Researcher: The surface this antibody Fv covers on SycN, a Yersinia enterocolitica chaperone, spans two helices, a short stretch of strand and the adjoining loops.

The target sequence is: MSWIEPIISHFCQDLGVPTSSPLSPLIQLEMAQSGTLQLEQHGATLTLWLARSLAWHRCEDAMVKALTLTAAQKSGTLPLRAGWLGESQLVLFVSLDERSLTLPLLHQAFEQLLRLQQEVLAP

The starting Fv is: VH: EVQLVQSGAEVKKPGSSVKVSCKASGGSNNYFGISWVRQAPGQGLEWMGAINMVFLAPNYAQKFQGRVTITADESTSTAYMELSSLRSEDTAVYYCARVVFSSKAFEYWGQGTLVTVSS VL: NFMLTQPHSVSESPGKTVTISCTRSSGSTGPLYVQWYQQRPGSAPTTVIYENSKRASGVPDRFSGSIDSSSNSASLTISGLKTEDEADYYCQSSDGSTDSFVFGGGTKLTVL

Structure prediction before any mutation:
Amino acid sequence: MSWIEPIISHFCQDLGVPTSSPLSPLIQLEMAQSGTLQLEQHGATLTLWLARSLAWHRCEDAMVKALTLTAAQKSGTLPLRAGWLGESQLVLFVSLDERSLTLPLLHQAFEQLLRLQQEVLAP
Amino acid sequence: EVQLVQSGAEVKKPGSSVKVSCKASGGSNNYFGISWVRQAPGQGLEWMGAINMVFLAPNYAQKFQGRVTITADESTSTAYMELSSLRSEDTAVYYCARVVFSSKAFEYWGQGTLVTVSS
Amino acid sequence: NFMLTQPHSVSESPGKTVTISCTRSSGSTGPLYVQWYQQRPGSAPTTVIYENSKRASGVPDRFSGSIDSSSNSASLTISGLKTEDEADYYCQSSDGSTDSFVFGGGTKLTVL
Repeated sequence: MSWIEPIISHFCQDLGVPTSSPLSPLIQLEMAQSGTLQLEQHGATLTLWLARSLAWHRCEDAMVKALTLTAAQKSGTLPLRAGWLGESQLVLFVSLDERSLTLPLLHQAFEQLLRLQQEVLAP
Repeated sequence: EVQLVQSGAEVKKPGSSVKVSCKASGGSNNYFGISWVRQAPGQGLEWMGAINMVFLAPNYAQKFQGRVTITADESTSTAYMELSSLRSEDTAVYYCARVVFSSKAFEYWGQGTLVTVSS
Repeated sequence: NFMLTQPHSVSESPGKTVTISCTRSSGSTGPLYVQWYQQRPGSAPTTVIYENSKRASGVPDRFSGSIDSSSNSASLTISGLKTEDEADYYCQSSDGSTDSFVFGGGTKLTVL
């Protein structure tokens, strides 16, 4: 088990989400409107995946906006990336180095992913 | 700037229920919790429970377990606190407050909602 | 859960320094992280200090917070006391094991 497991467990506790012991290398959390958050441990990396299905008429504009917003690099923000799964699933993600992971960084990562999703889907 | 706006004052009879709303505005996302704190006349602050606005998962103080229900509507950024089986000692100002996950600090407070329980 | 104990009241003259204590019950272990709130009569509380010593936005630097791990306590210190500082002050912490929040009983500050 990874030494970051207590950090991930605390993060889930802060969000009121039950966790198993030991933690799975892939943790999946479902939200009512923002889709699915996955936390994936692989090697020395923790990746947060935020996936959301979009209505077909939203996909083209969302694709353009996601690529535009993630191409811009800002000082003090995490390097968020965008992708697509199939025809209709917007995927936003960020990879974090386990060696420097902290509880505040994990919250920052998820919050920034949610904020980016909101920006992509804003009229 | 973030604002928390609560529903108006209420007068209730013993044995009834009250539901107070707390709408968060001025922010762009729901990455926070809403905590409920009451203050009886001349008394201190007493934590009742909280809900996170991301997964809508409530957490309750032991004293209020079974009598309080906290819910939220993420689309409107609004939390609700319902207190049942009201008694005269439940007369208080009920506050909501926005909670920062990492520090557990109450960052912003609502204006308060006076609930009066009388015959 | 644990308890936070504050003095019921403190008083001091304008221009002086006052310290308000907040002591966590002896049965609790783990890091002490304390927030401080100010409540003026008829108003909602406002945040003064968070994470033991950080001032909230707009709070004057004459307000400071500290902790003493050996005595399991926190302190709010107000220097250069002004009549507008007359209020109730509450400390607050959380129980990491149960994810619950605890308030101290509150301290009435009187500026004579």

Modeller: That surface combines hydrophobic residues, including L15, M31, F110 and L114, with polar ones such as Q13, D14, H107 and E111. Binder residues always carry the label heavy or light, and unlabelled residues are the target's. Numbering runs sequentially along each chain. Every structure and binding outcome here is a computed prediction, with no experimental measurement behind it.

Researcher: Which direction does binding move with heavy Y31N + heavy V54H?

Modeller: Downward, in the prediction. Heavy N31, in CDR-H1, keeps the tyrosine's hydrogen bond to H107 but loses its packing against H107 and L114. Heavy H54, in CDR-H2, leaves F110 for M31, L114 and the A32 backbone. Poorer coverage of the helix may be the cost, though either mutation could be responsible. The start remains the parent sequence, on which the next design is built.

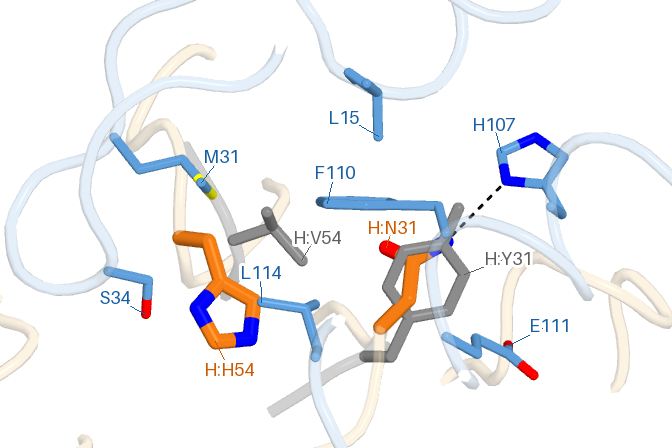
Heavy Y31N + heavy V54H near target M31, H107, F110 and L114, with old side chains gray, new ones orange and target residues blue. Here and below, any dashes link polar atoms that lie close in one sampled model; only those that persist from model to model count as bonds in the text.

Researcher: Say what light S97Y does to the interaction.

Modeller: Nothing notable; the predicted interaction holds. This CDR-L3 serine only grazes Q13. The tyrosine forms a hydrogen bond to it through the backbone, which needs no aromatic ring. The mutation is not kept.

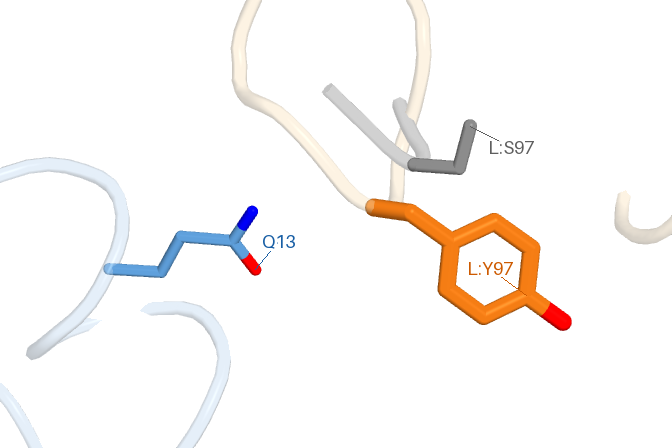
Light S97Y beside target Q13.

Researcher: Does heavy F55N + heavy A57T + heavy F101N weaken or strengthen the grip?

Modeller: It weakens the predicted grip greatly. In the parent sequence, heavy F55 nestles among L15, V17, L29, E30, M31 and F110, heavy A57 rests on G16, and heavy F101 meets L15 and H107. The mutant cannot be placed reliably, so its contacts are unknown. Replacing two rings with small polar groups plausibly suits this largely hydrophobic patch poorly.

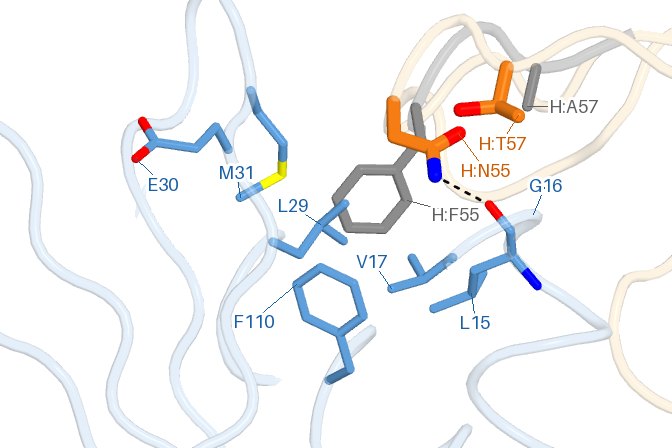
Heavy F55N + heavy A57T with target L15, G16, V17, M31 and F110.

Researcher: Does heavy N29Y + light S97Q weaken or strengthen binding?

Modeller: It probably weakens predicted binding, so the parent sequence stays. Heavy Y29 turns faint CDR-H1 contacts with E111 and R115 into packing and hydrogen bonds, and the backbone of light Q97 bonds to Q13. These added contacts do not explain a decline.

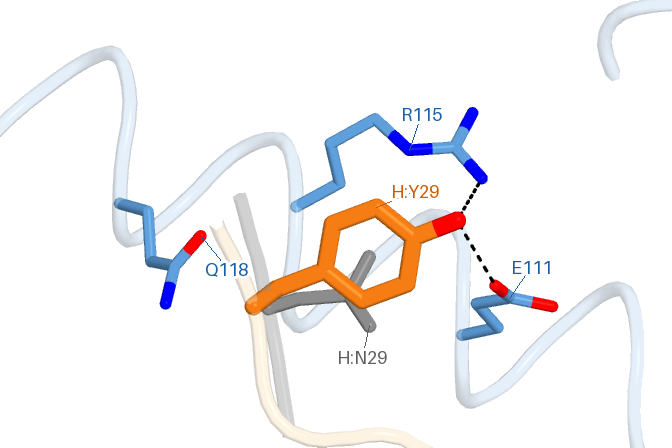
Heavy N29Y near target E111, R115 and Q118.

Researcher: Can you tell me whether heavy V54L + light G96Y improves or worsens binding?

Modeller: It improves predicted binding, and this design becomes the parent sequence. The longer heavy L54 reaches M31 as well as F110. In CDR-L3, light G96 offers only a backbone hydrogen bond to Q13; tyrosine keeps it, lies against H10 and D14, and hydrogen bonds to D14. Both side chains cover more target, and this design alone cannot divide the credit.

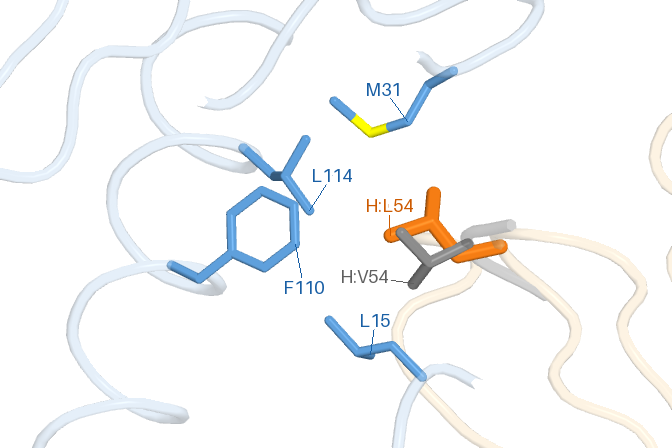
Heavy V54L among target L15, M31, F110 and L114.

Researcher: Does heavy N52T + heavy S102R + light G30D bring stronger binding than the parent sequence?

Modeller: Yes, stronger binding is predicted, and all three carry forward. Heavy N52 bonds to the D14 backbone in the parent sequence, whereas threonine bonds to that of L15. Nearby, heavy L54 and heavy L56 gain contacts with A32, so CDR-H2 may sit more snugly. Heavy R102 touches P104 as the serine does, and light D30 brings CDR-L1 just within reach of H10.

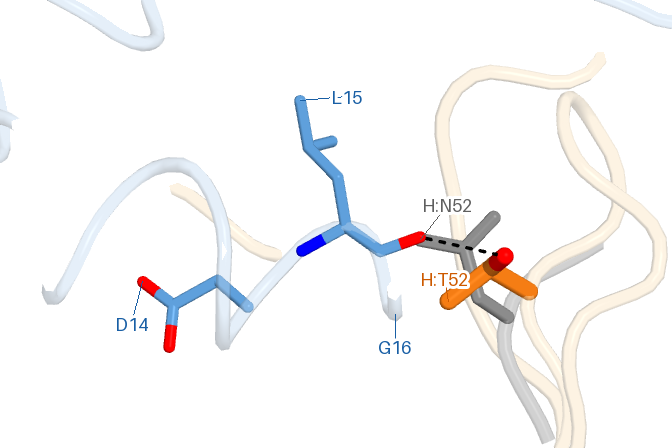
Heavy N52T beside target D14, L15 and G16.

Researcher: Which way does binding move with heavy F101A + light Y96L?

Modeller: Probably downward, as modelled, and neither is kept. Alanine gives up most of the CDR-H3 ring's contact with D14, L15 and H107. Light L96 retains H10 and the backbone bond to Q13, but has no hydroxyl and loses D14. Either loss could matter.

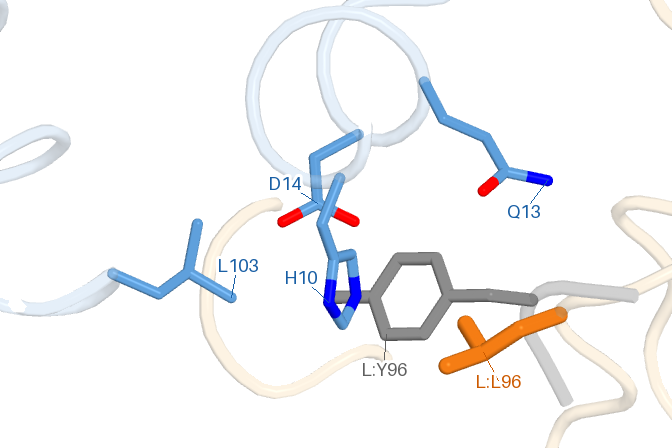
Light Y96L with target H10, Q13, D14 and L103.

Researcher: What does heavy N29Y alone do to the interaction?

Modeller: Little; the computed interaction holds, and the asparagine stays. Tyrosine again hydrogen bonds to E111 and R115, and leans on E111 and Q118. Bonds to these polar residues may merely replace bonds to water.

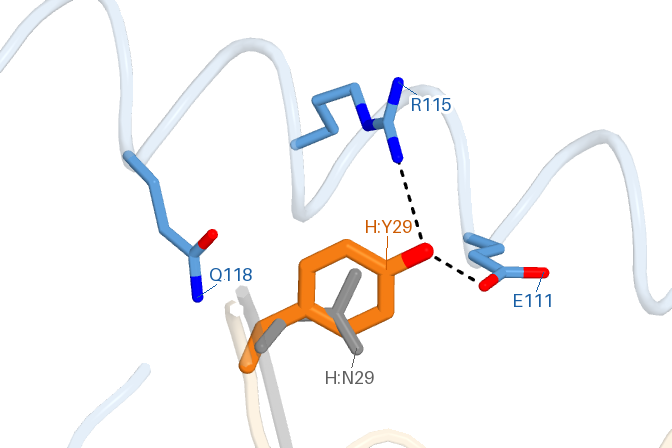
Heavy N29Y alongside target E111, R115 and Q118.

Researcher: Is the grip weaker or stronger with light D99S?

Modeller: Neither; the predicted grip is essentially unchanged. Serine hydrogen bonds to Q13, which the CDR-L3 aspartate only brushes, but that bond and the removal of a charge appear to bring no net benefit. The parent sequence stands.

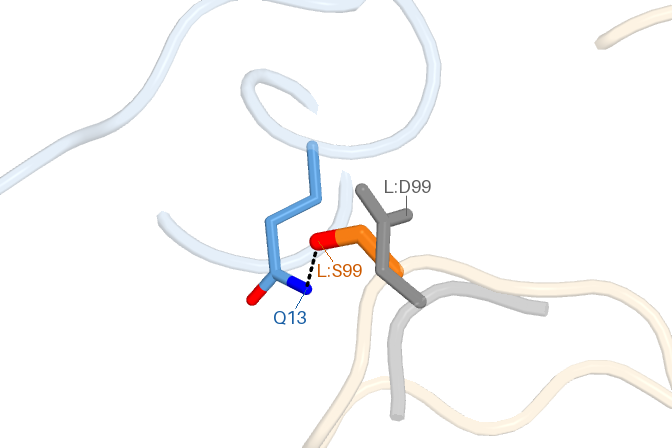
Light D99S next to target Q13.

Researcher: Does heavy F101L weaken or strengthen binding?

Modeller: It strengthens predicted binding and joins the parent sequence. Phenylalanine presses against D14, L15 and H107, while leucine only skims them. H107 also gains packing from heavy R102 and loses it from heavy Y31. The contacts do not explain the gain, though a smaller hydrophobic side chain may be easier to accommodate.

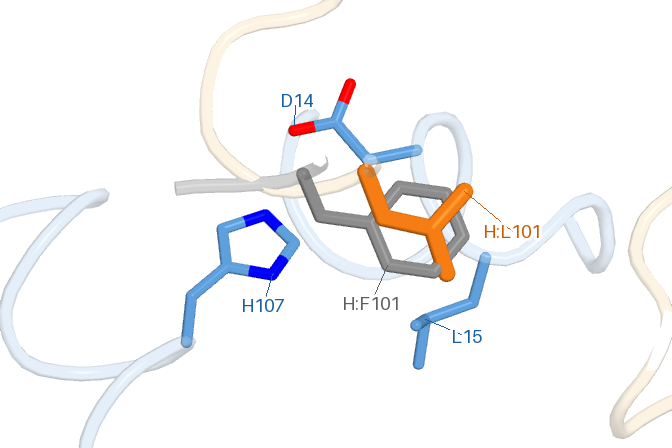
Heavy F101L near target D14, L15 and H107.

Researcher: Does heavy T52N + heavy A57K + light Y96G improve or worsen binding?

Modeller: It worsens predicted binding by a wide margin. Heavy N52 keeps the threonine's contacts with L15, and heavy K57 still rests on G16. The clearest loss is at light G96, which retains the backbone bond to Q13 but none of the ring's packing or its bond to D14. That suggests the tyrosine matters, without isolating it.

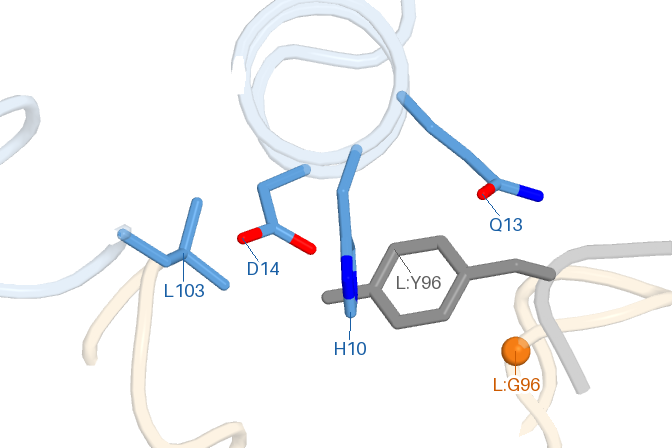
Light Y96G with target H10, Q13 and D14.

Researcher: Does heavy T52I + heavy A57N + heavy K104A give stronger binding than the parent sequence?

Modeller: No, predicted binding weakens sharply. Heavy I52 still touches L15 but has no hydroxyl for its backbone. Heavy N57 trades packing against G16 for a hydrogen bond to its backbone. Heavy A104 loses the CDR-H3 salt bridge to D14, and heavy F55 slips off L29 and E30. Losing two polar anchors together is a plausible cause.

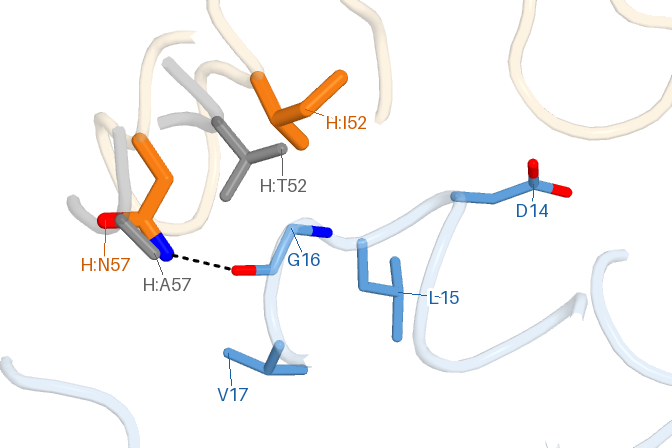
Heavy T52I + heavy A57N along target D14, L15, G16 and V17.

Researcher: Which direction does binding take with heavy L54V?

Modeller: It stays flat in the prediction, and leucine is retained. Valine holds M31 and F110, giving up L114 and the backbone bond with A32. Since this reversal is tolerated, light G96Y probably supplies most of the gain when paired with heavy V54L, although the surrounding sequence now differs.

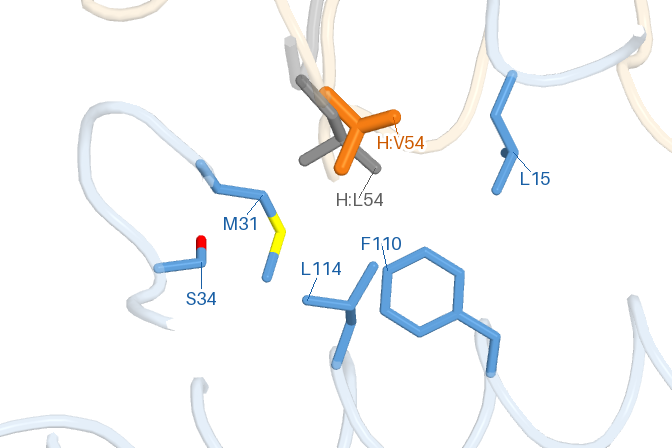
Heavy L54V among target M31, F110 and L114.

Researcher: Say what heavy Y31Q + heavy K104E does to the interaction.

Modeller: It loosens the modelled interaction severely. Heavy Q31 keeps only L114, losing the tyrosine's contacts with L15, F110 and E111 and its bond to H107. Heavy E104 puts a negative charge beside D14 in place of a salt bridge, and light Y96 loses its bond to D14 too. Lost packing and charge repulsion may both contribute.

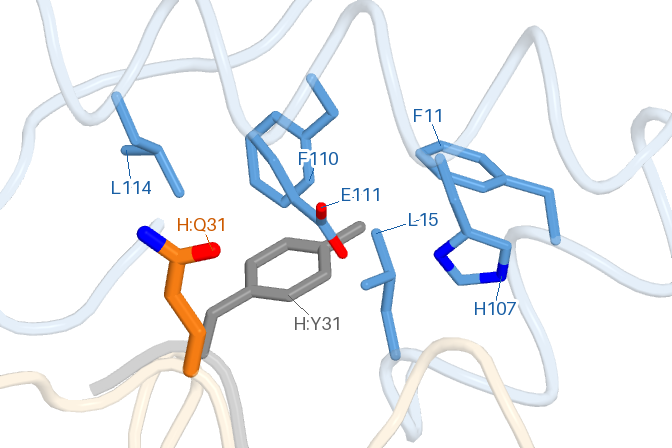
Heavy Y31Q with target L15, H107, F110, E111 and L114.

Researcher: Does heavy R102S + light D99S weaken or strengthen the grip?

Modeller: Neither; the expected grip is about the same, and the parent sequence stays. Heavy S102 touches H107 just as arginine does, and light S99 again bonds to Q13. Since light D99S is also neutral alone, the arginine's length and charge seem dispensable.

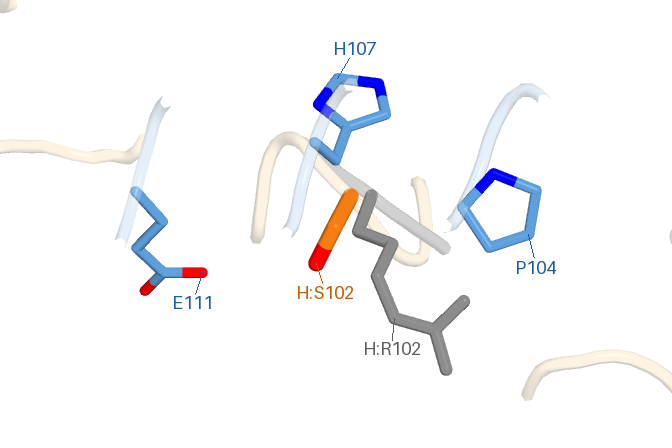
Heavy R102S near target P104, H107 and E111.

Researcher: Is binding weaker or stronger with heavy Y31I + heavy T52S + light D30Q?

Modeller: Weaker, by prediction. Of the tyrosine's partners, heavy I31 reaches only L114. Heavy S52 preserves the bond to the L15 backbone but, lacking threonine's methyl group, sits against G16 instead of L15. Light Q30 loses a marginal contact with H10. Every design replacing heavy Y31 fares worse, though each carries other mutations.

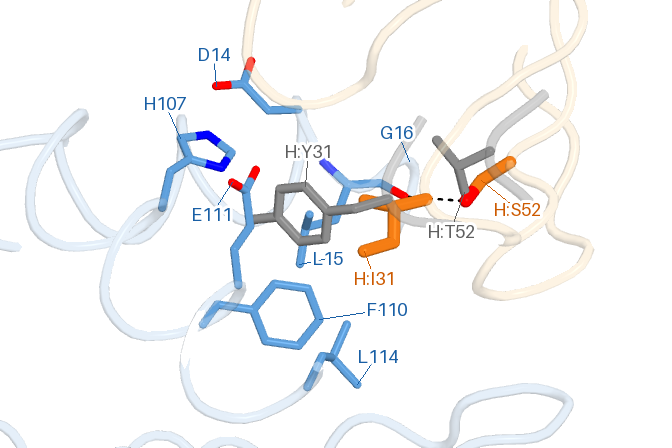
Heavy Y31I + heavy T52S with target L15, G16, H107, F110 and L114.

Researcher: Can you tell me whether light D99I improves or worsens binding?

Modeller: Neither; it looks neutral in the prediction and is not kept. Isoleucine settles against P18, which aspartate hardly reaches, while light Y96 loses its backbone bond to Q13. Small gains and losses may cancel.

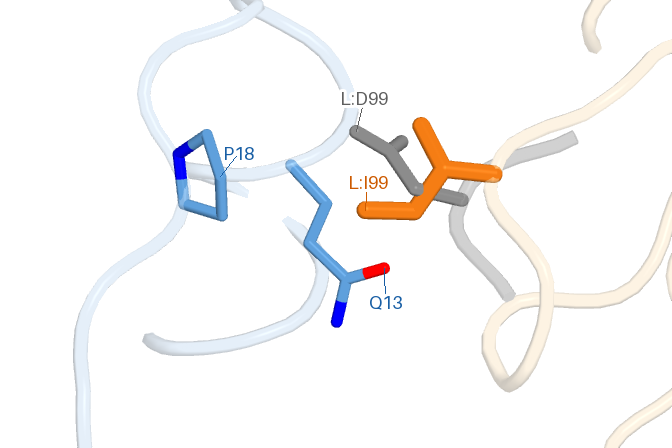
Light D99I beside target Q13 and P18.

Researcher: Does heavy L54I + heavy A57K bring stronger binding than the parent sequence?

Modeller: No; predicted binding roughly matches it, so neither carries forward. Heavy I54 keeps M31 and L114 but loses F110 and the A32 bond, and heavy K57 shifts from G16 to V17. Tolerance of lysine here suggests that the earlier large loss involving it owes more to heavy T52N, light Y96G or both.

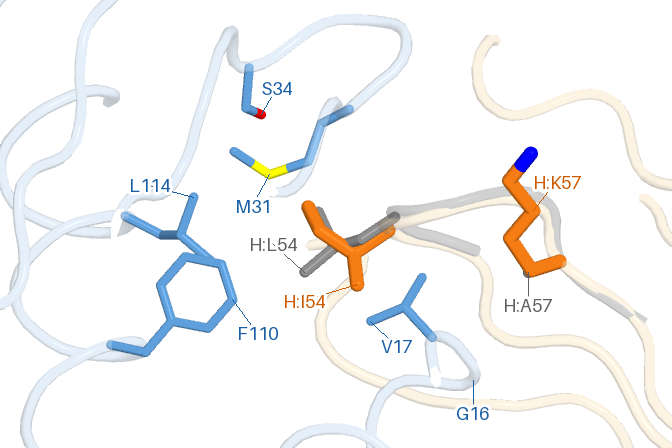
Heavy L54I + heavy A57K with target G16, V17, M31, F110 and L114.

Researcher: Which design ranks best overall?

Modeller: The one carrying heavy N52T + heavy V54L + heavy F101L + heavy S102R + light G30D + light G96Y, which is predicted to bind far better than the start.

Its sequence is: VH: EVQLVQSGAEVKKPGSSVKVSCKASGGSNNYFGISWVRQAPGQGLEWMGAITMLFLAPNYAQKFQGRVTITADESTSTAYMELSSLRSEDTAVYYCARVVLRSKAFEYWGQGTLVTVSS VL: NFMLTQPHSVSESPGKTVTISCTRSSGSTDPLYVQWYQQRPGSAPTTVIYENSKRASGVPDRFSGSIDSSSNSASLTISGLKTEDEADYYCQSSDYSTDSFVFGGGTKLTVL

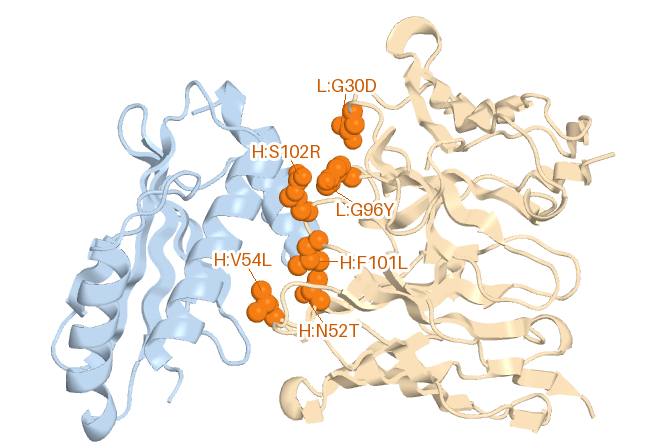
The whole final complex, with the target pale blue, the binder pale orange and side chains that differ from the start as orange spheres.

Researcher: What does this target want from a binder?

Modeller: The predictions favor aromatic coverage of its hydrophobic patch: heavy F55 among L15, V17, L29, M31 and F110, and heavy Y31 across F110 and L114 with a hydrogen bond to H107. Around D14 they favor the positive charge of heavy K104, the ring and hydroxyl of light Y96, and heavy T52, which both touches L15 and bonds to its backbone. These preferences are inferred from combined mutations. The preference for leucine over phenylalanine at heavy 101 rests on a single change.

Heavy 54 accepts valine, leucine or isoleucine, while extra contacts at heavy 29, light 97 and light 99 bring no predicted gain. The predictions argue against shrinking heavy Y31, heavy F55 or light Y96, removing the hydroxyl at heavy 52, and replacing the lysine facing D14 with alanine or an acidic residue.